A helical minibinder against a PPOX class oxidoreductase

The starting design is a 77-residue helical minibinder that sits mostly against loops of its target, a TIGR03618 family F420-dependent PPOX class oxidoreductase from the Terrabacteria group.

Target sequence: MGHEDKLEQSSHGRRSRESGCFTSPPSGEVGGEVAGRRQTLRIPDTAFEVLGSGRLAHIVTLNPDGSPQMSCVWVGVDDGEIVLASLPRNRKVRNIERDPRVILSIETGRKGRNGLDEYLVVAGRGRVVQGGAPEVLQRLAHVYMGPTAKFPPMPNPPPGFVIRIEPQRFSGNGPWND

Starting binder: MTKAERFEELIEEVFSDAYEVAKNGTDEEKEEVIDEIREFRDAYRENPNFIAQILDDEDEGEEFVNFLMDFFEKLAS

A model of the two together, with the target as the first chain:
Amino acid sequence: MGHEDKLEQSSHGRRSRESGCFTSPPSGEVGGEVAGRRQTLRIPDTAFEVLGSGRLAHIVTLNPDGSPQMSCVWVGVDDGEIVLASLPRNRKVRNIERDPRVILSIETGRKGRNGLDEYLVVAGRGRVVQGGAPEVLQRLAHVYMGPTAKFPPMPNPPPGFVIRIEPQRFSGNGPWND
Amino acid sequence: MTKAERFEELIEEVFSDAYEVAKNGTDEEKEEVIDEIREFRDAYRENPNFIAQILDDEDEGEEFVNFLMDFFEKLAS
């Protein structure tokens, strides 16, 4: 017995293609730990799966007066960061440009080991990159709307904004810190 | 700023190419734009969750897509 193929596990993913993971060229590295708060926290495999799952996420950003603004977003993962995009410079974009603190929540649709609903919370720091939104949105649309979906639907969408979130802490009911 | 004014600014930012074509295009191009806008409205009604990629307040989505249709129909006429 034992031999070779635990079979497919690896090649099984008829569905593994639908992940929200993107390829991105390397840019300057964010490193280390050492001083201050600058550290790159690796996304656990369990959180990676949820962030690429096509479930709706909720993001909280801070308004100029410090009050929270919450909105629904499509999310994915690229090069160790959470990514989302916006066609206009909307409130979440303006909020993050001013104050990079964000919290994101996403439910898995499953029960955790304790019998309670499972959900992930990510606290992190966002930054706004001008341009690239149509490409990000199209990749996310394949996950959220289906593998043949087209989004944005207009022929010449604006370049928009990509929000990248460097995760700093994972919490919520689930195996995020196991 | 009124809701209509916010929607107009959003249309000019997000639908800027369609806006230009609705103003200055041929009758055929204008008709294609109206079809695109109708398709957007129908996509929203079928799966409204994507509207958060455009609107700050996704509960305004129905109002926005109705406004969008009226706006482009008037602009292209």

The binder's first helix rests on target Leu87 and Pro88, while binder Phe15, Asp17, Glu36 and Phe40 line the target loop from Pro153 to Asn156. From the fourth helix, Phe50 and Gln53 reach a nonpolar patch of target Trp74, Leu137, Met145 and Phe151. Structures and outcomes here all come from computation, not from measurement.

The V14W variant should bind far less tightly than the starting design, its parent. Val14, in the binder's first helix, lies against target Leu87 and Pro88. With tryptophan no reliable pose emerges, suggesting that the large indole ring does not fit.

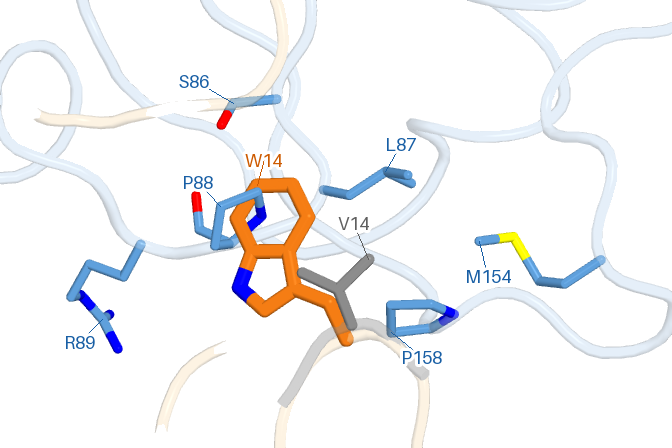
V14W, laid onto the parent's pose, with the old side chain gray, the new one orange, and target residues including Leu87 and Pro88 blue. Dashes in these pictures mark polar contacts in a single prediction; the text follows the consensus of the predictions, so the two can differ.

Q53T is predicted to enhance affinity and becomes the parent. Glutamine touched target Trp74, Leu137 and Phe151; threonine keeps the Leu137 contact and forms a backbone-to-backbone hydrogen bond with target Leu87. The shorter side chain may let the main chains approach.

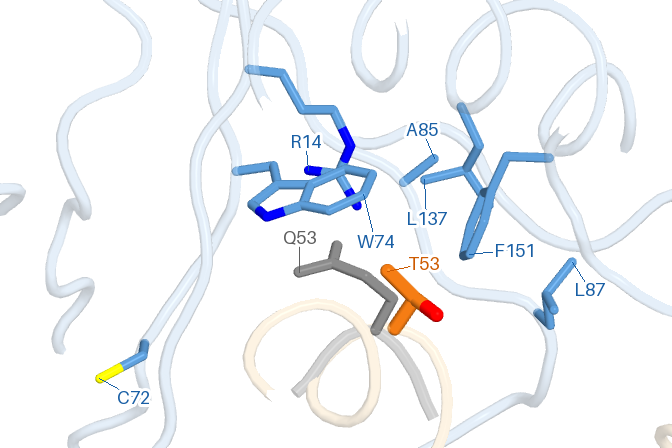
Q53T among target Trp74, Leu87, Leu137 and Phe151.

Modelled with the target, the D17Y and A18Q variant appears stronger, and both second-helix substitutions are kept. Tyr17 stays against target Asn156 without aspartate's hydrogen bond, while Gln18 bonds to the backbone of target Pro155, where alanine had no steady contact. Binder Asp56 also gains a salt bridge to target Lys92. This variant cannot divide the credit.

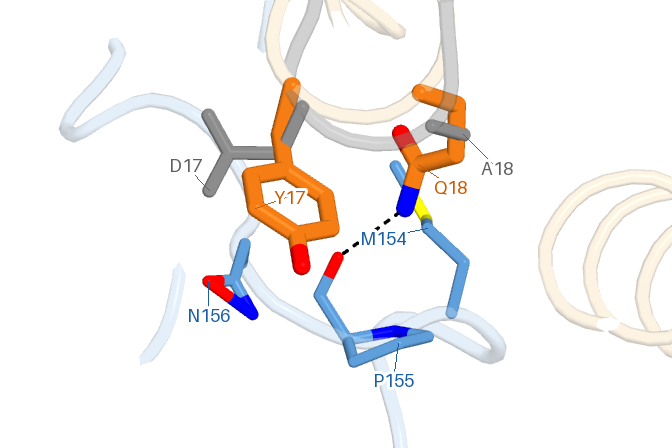
D17Y and A18Q beside target Met154, Pro155 and Asn156.

F15Y is expected to leave the binder far weaker. Either ring at this loop position meets target Met154, but binder Ala43 and Phe50 lose contact with target Pro153. Accommodating the added hydroxyl may disturb neighbouring packing.

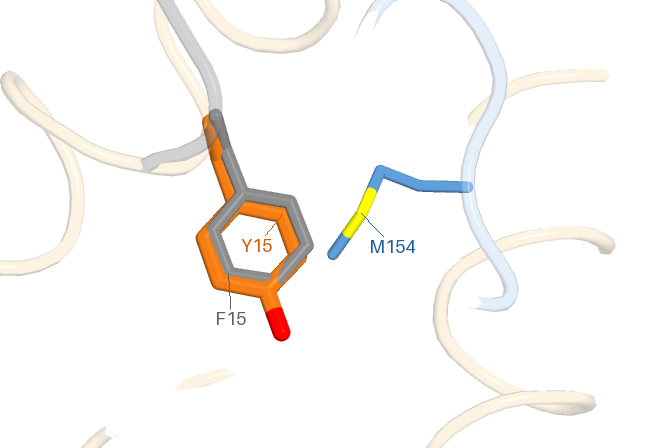
F15Y beside target Met154.

The N49S variant should bind more tightly, and it is carried forward. Both side chains only graze target Trp74, so local contacts do not explain the gain. Farther along the fourth helix, binder Ile54 acquires a backbone hydrogen bond to target Asn90.

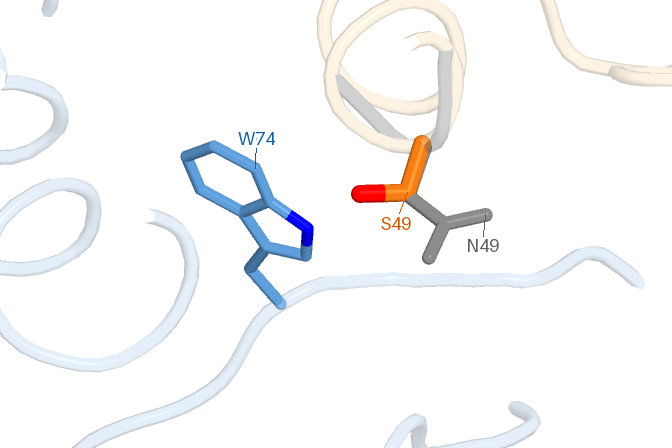
N49S beside target Trp74.

E13D with D56N is predicted to reduce affinity sharply. In the first helix, Glu13 touched target Pro88 and bonded to the Arg89 backbone; the shorter aspartate hardly reaches either. In the loop after the fourth helix, neutral Asn56 still bonds to the target's Arg91 backbone but loses both the hydrogen bond and the salt bridge to Lys92. Either substitution could be responsible.

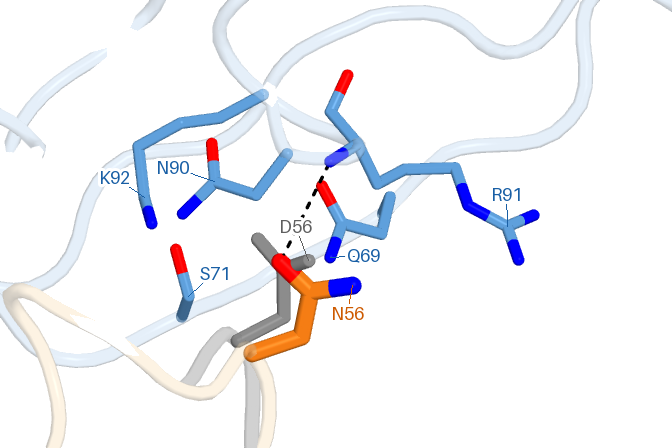
D56N near target Asn90, Arg91 and Lys92.

In the modelled complex, D56Y looks much weaker. Tyrosine still lies against target Asn90 and Arg91, but aspartate's hydrogen bonds and salt bridge disappear, as does the bond from binder Ile54 to Asn90. Packing alone apparently cannot replace this polar network.

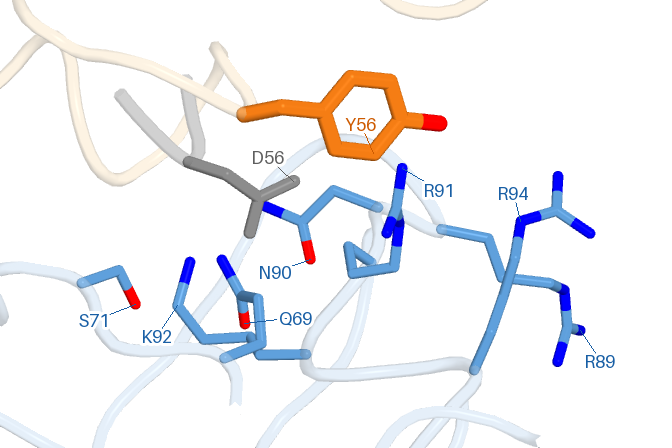
D56Y among target Asn90, Arg91, Lys92 and Arg94.

V14M and I54F together leave the binder far weaker in prediction. Met14 trades target Leu87 for Met154, and Phe54 leaves target Pro88 and Asn90 for Phe151, Pro153 and Met154. Binder Thr53 loses its backbone bond to Leu87. The added bulk, at one position or both, may hold the main chains apart.

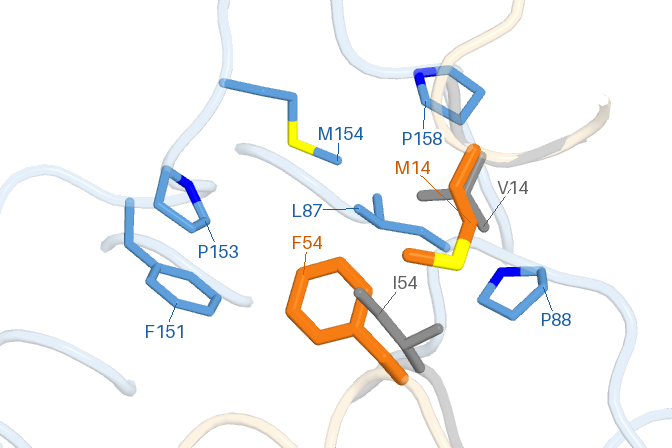
V14M and I54F among target Leu87, Pro88, Phe151 and Met154.

The E36K variant should bind less tightly than the parent. This third-helix position touches target Pro155 with either charge, but binder Ala43 loses target Pro153, and binder Ile54 loses target Pro88 and Asn90. The contacts do not show why reversing the charge has these effects.

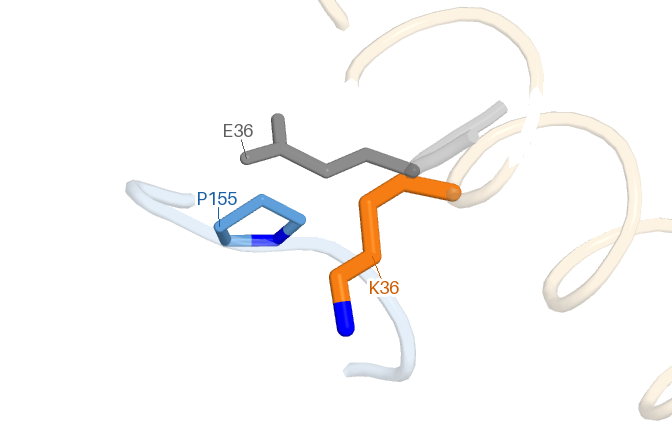
E36K beside target Pro155.

The reversion Q18A is computed to be affinity-reducing. Alanine cannot make glutamine's hydrogen bond to the target's Pro155 backbone, and binder Ala43 and Ile54 again lose contacts. Because Tyr17 remains, this variant isolates a contribution from Gln18.

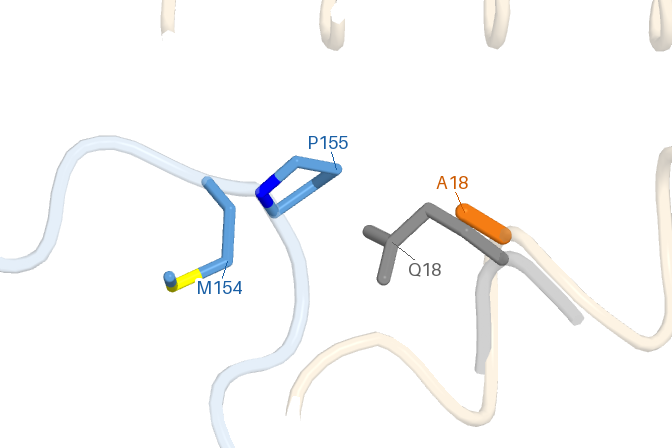
Q18A near target Met154 and Pro155.

F50M, modelled in the complex, seems a stronger binder and becomes the parent. Methionine keeps phenylalanine's contacts with target Trp74, Met145, Phe151 and Pro153. Binder Ser49 gains a hydrogen bond to Trp74, although binder Ala52 draws away from target Cys72. A flexible nonpolar chain may let the fourth helix settle better.

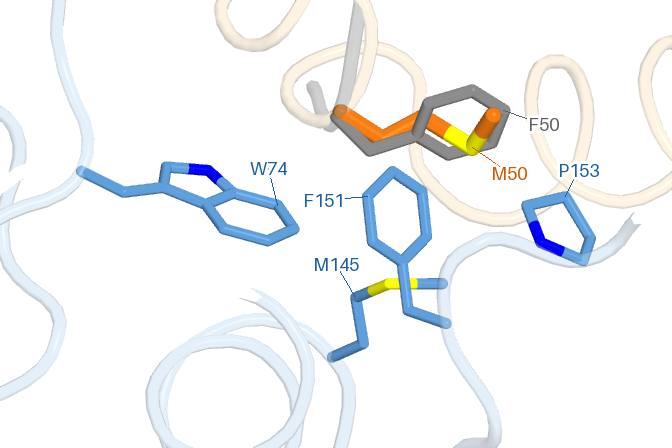
F50M among target Trp74, Met145, Phe151 and Pro153.

V14G with D56S is expected to leave the binder weaker. Glycine gives up valine's packing against target Leu87 and Pro88, and is generally a poor helix former. Ser56 keeps hydrogen bonds to the target's Arg91 and Lys92 backbone and adds one to target Ser71, but has no salt bridge. The two effects cannot be separated.

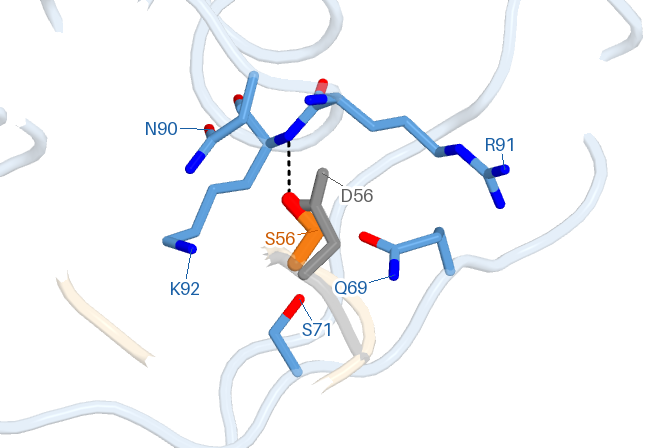
D56S near target Ser71, Arg91 and Lys92.

The N47F variant should bind about as well as the parent, which is retained. Either residue in this binder loop touches target Met145, and binder Met50 loses its own contact there, so the ring may simply redistribute the packing.

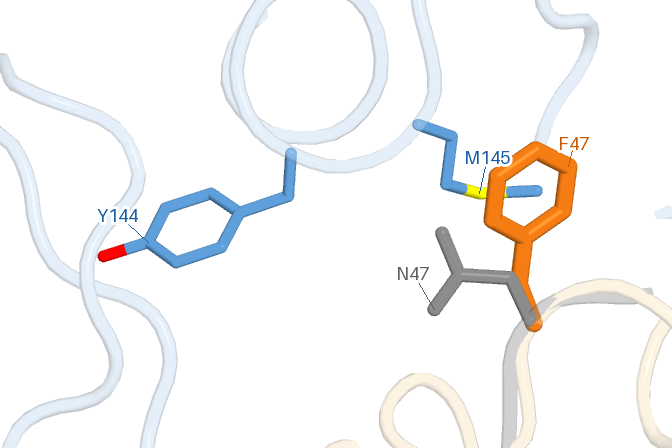
N47F beside target Tyr144 and Met145.

N47L with D56Y is predicted to be strongly affinity-reducing. The pose shifts: Leu47 meets target Trp74 and Tyr144 instead of Met145, Tyr56 only brushes target Asn90, and binder Thr53 loses its backbone bond. D56Y was damaging alone, so it is the likelier cause.

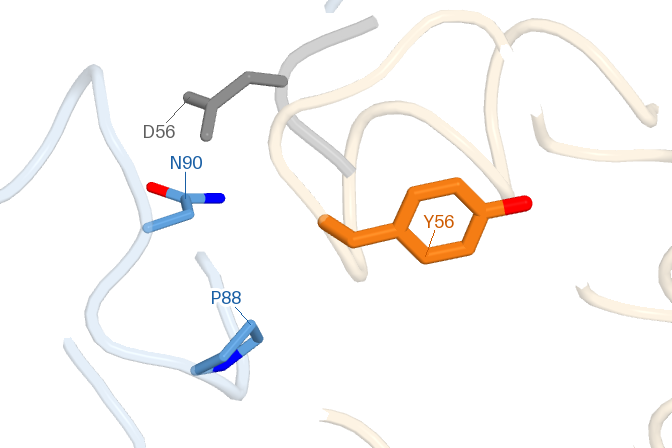
D56Y near target Pro88 and Asn90, with the parent laid onto the new pose.

Modelled with the target, A52I seems no different as a binder and is not kept. Where alanine made only glancing contacts, this fourth-helix isoleucine rests on target Cys72, Val73 and Trp74. Binder Glu58 loses Cys72, which may offset the added packing.

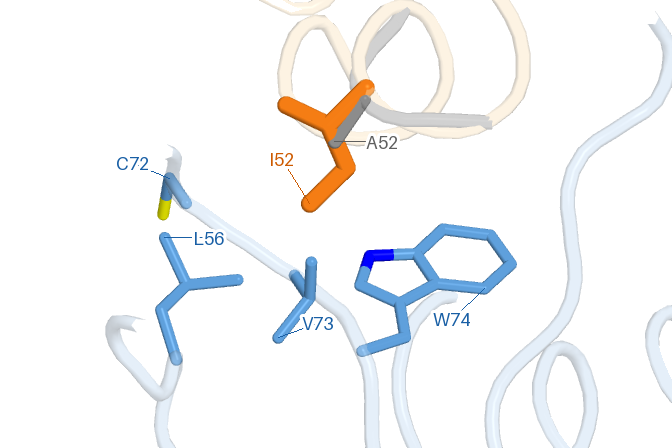
A52I beside target Leu56, Cys72, Val73 and Trp74.

D56W is expected to leave the binder much weaker. Tryptophan lies against target Gln69 and makes none of aspartate's contacts with target Asn90, Arg91 and Lys92. As with tyrosine, an aromatic ring seems a poor exchange for a small carboxylate.

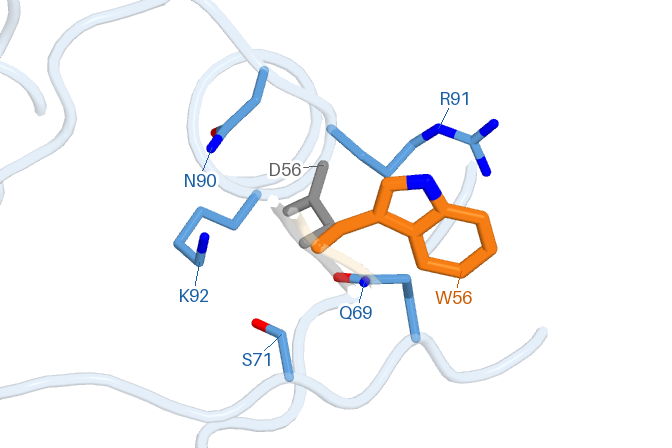
D56W near target Gln69, Asn90, Arg91 and Lys92.

The E13F and L55R variant should bind far less tightly. Phe13 touches target Pro88 and Pro158 but forfeits the hydrogen bond to the Arg89 backbone. In the binder loop, Arg55 skims target Asn90 and Lys92 just as leucine did. Binder Phe40, Ala43 and Met50 also lose contacts, and neither substitution can be blamed alone.

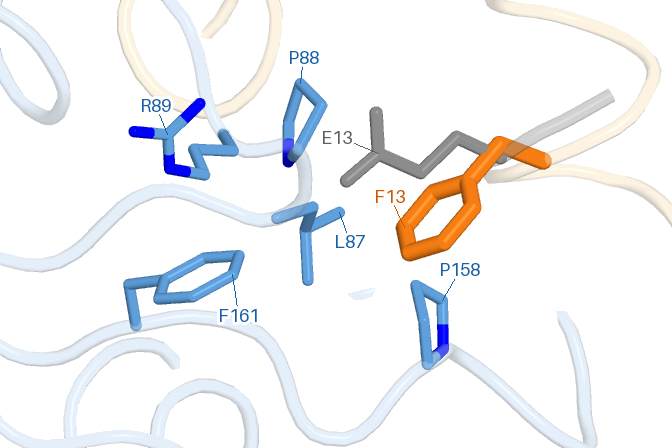
E13F among target Pro88, Arg89 and Pro158.

T53N is computed to be affinity-neutral, so threonine stays. Asparagine preserves the contacts with target Trp74, Leu137 and Phe151 and the backbone bond with Leu87, consistent with a preference for side chains shorter than glutamine.

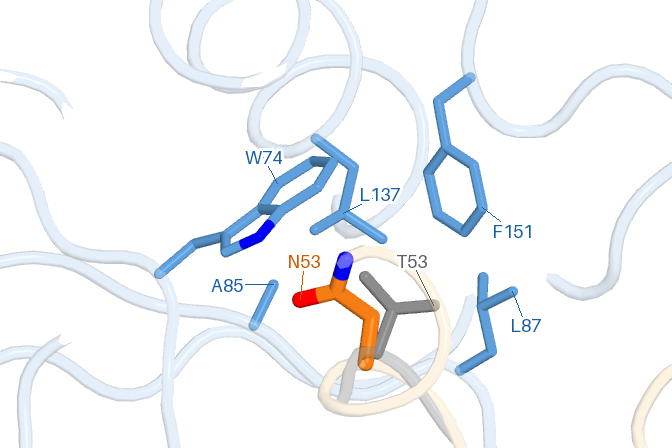
T53N among target Trp74, Leu87, Leu137 and Phe151.

The best design carries D17Y, A18Q, N49S, F50M and Q53T. It is predicted to bind far better than the starting design, with a confidently modelled interface.

Final binder: MTKAERFEELIEEVFSYQYEVAKNGTDEEKEEVIDEIREFRDAYRENPSMIATILDDEDEGEEFVNFLMDFFEKLAS

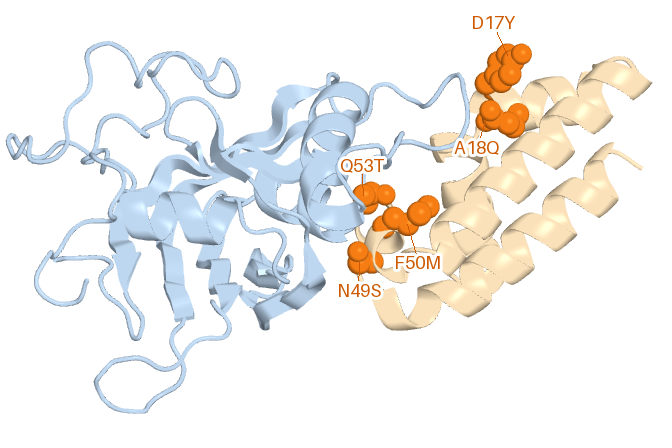
The final complex, with the target pale blue, the binder pale orange and the substituted side chains as orange spheres.

The predictions favor a binder that fits closely along the target's stretch from Leu87 to Lys92. A short residue at binder position 53, threonine or asparagine, accompanies the backbone bond to Leu87, and binder Ile54 adds one to Asn90. Binder Asp56 offers a small, negative side chain to Lys92, Val14 supplies compact nonpolar packing, and Glu13 has the length to reach the target's Arg89 backbone, although positions 13 and 54 are varied only alongside others.

At the target patch around Trp74 and Phe151, the predictions favor flexible, nonpolar methionine at binder position 50, with small, polar serine at 49. Along the target loop from Pro153 to Asn156, they favor phenylalanine at binder position 15, hydrogen-bonding glutamine at 18, and glutamate over lysine at 36. They argue against tryptophan at 14, tyrosine at 15 and aromatic residues at 56, while extra nonpolar bulk at 47 or 52 brings no predicted gain.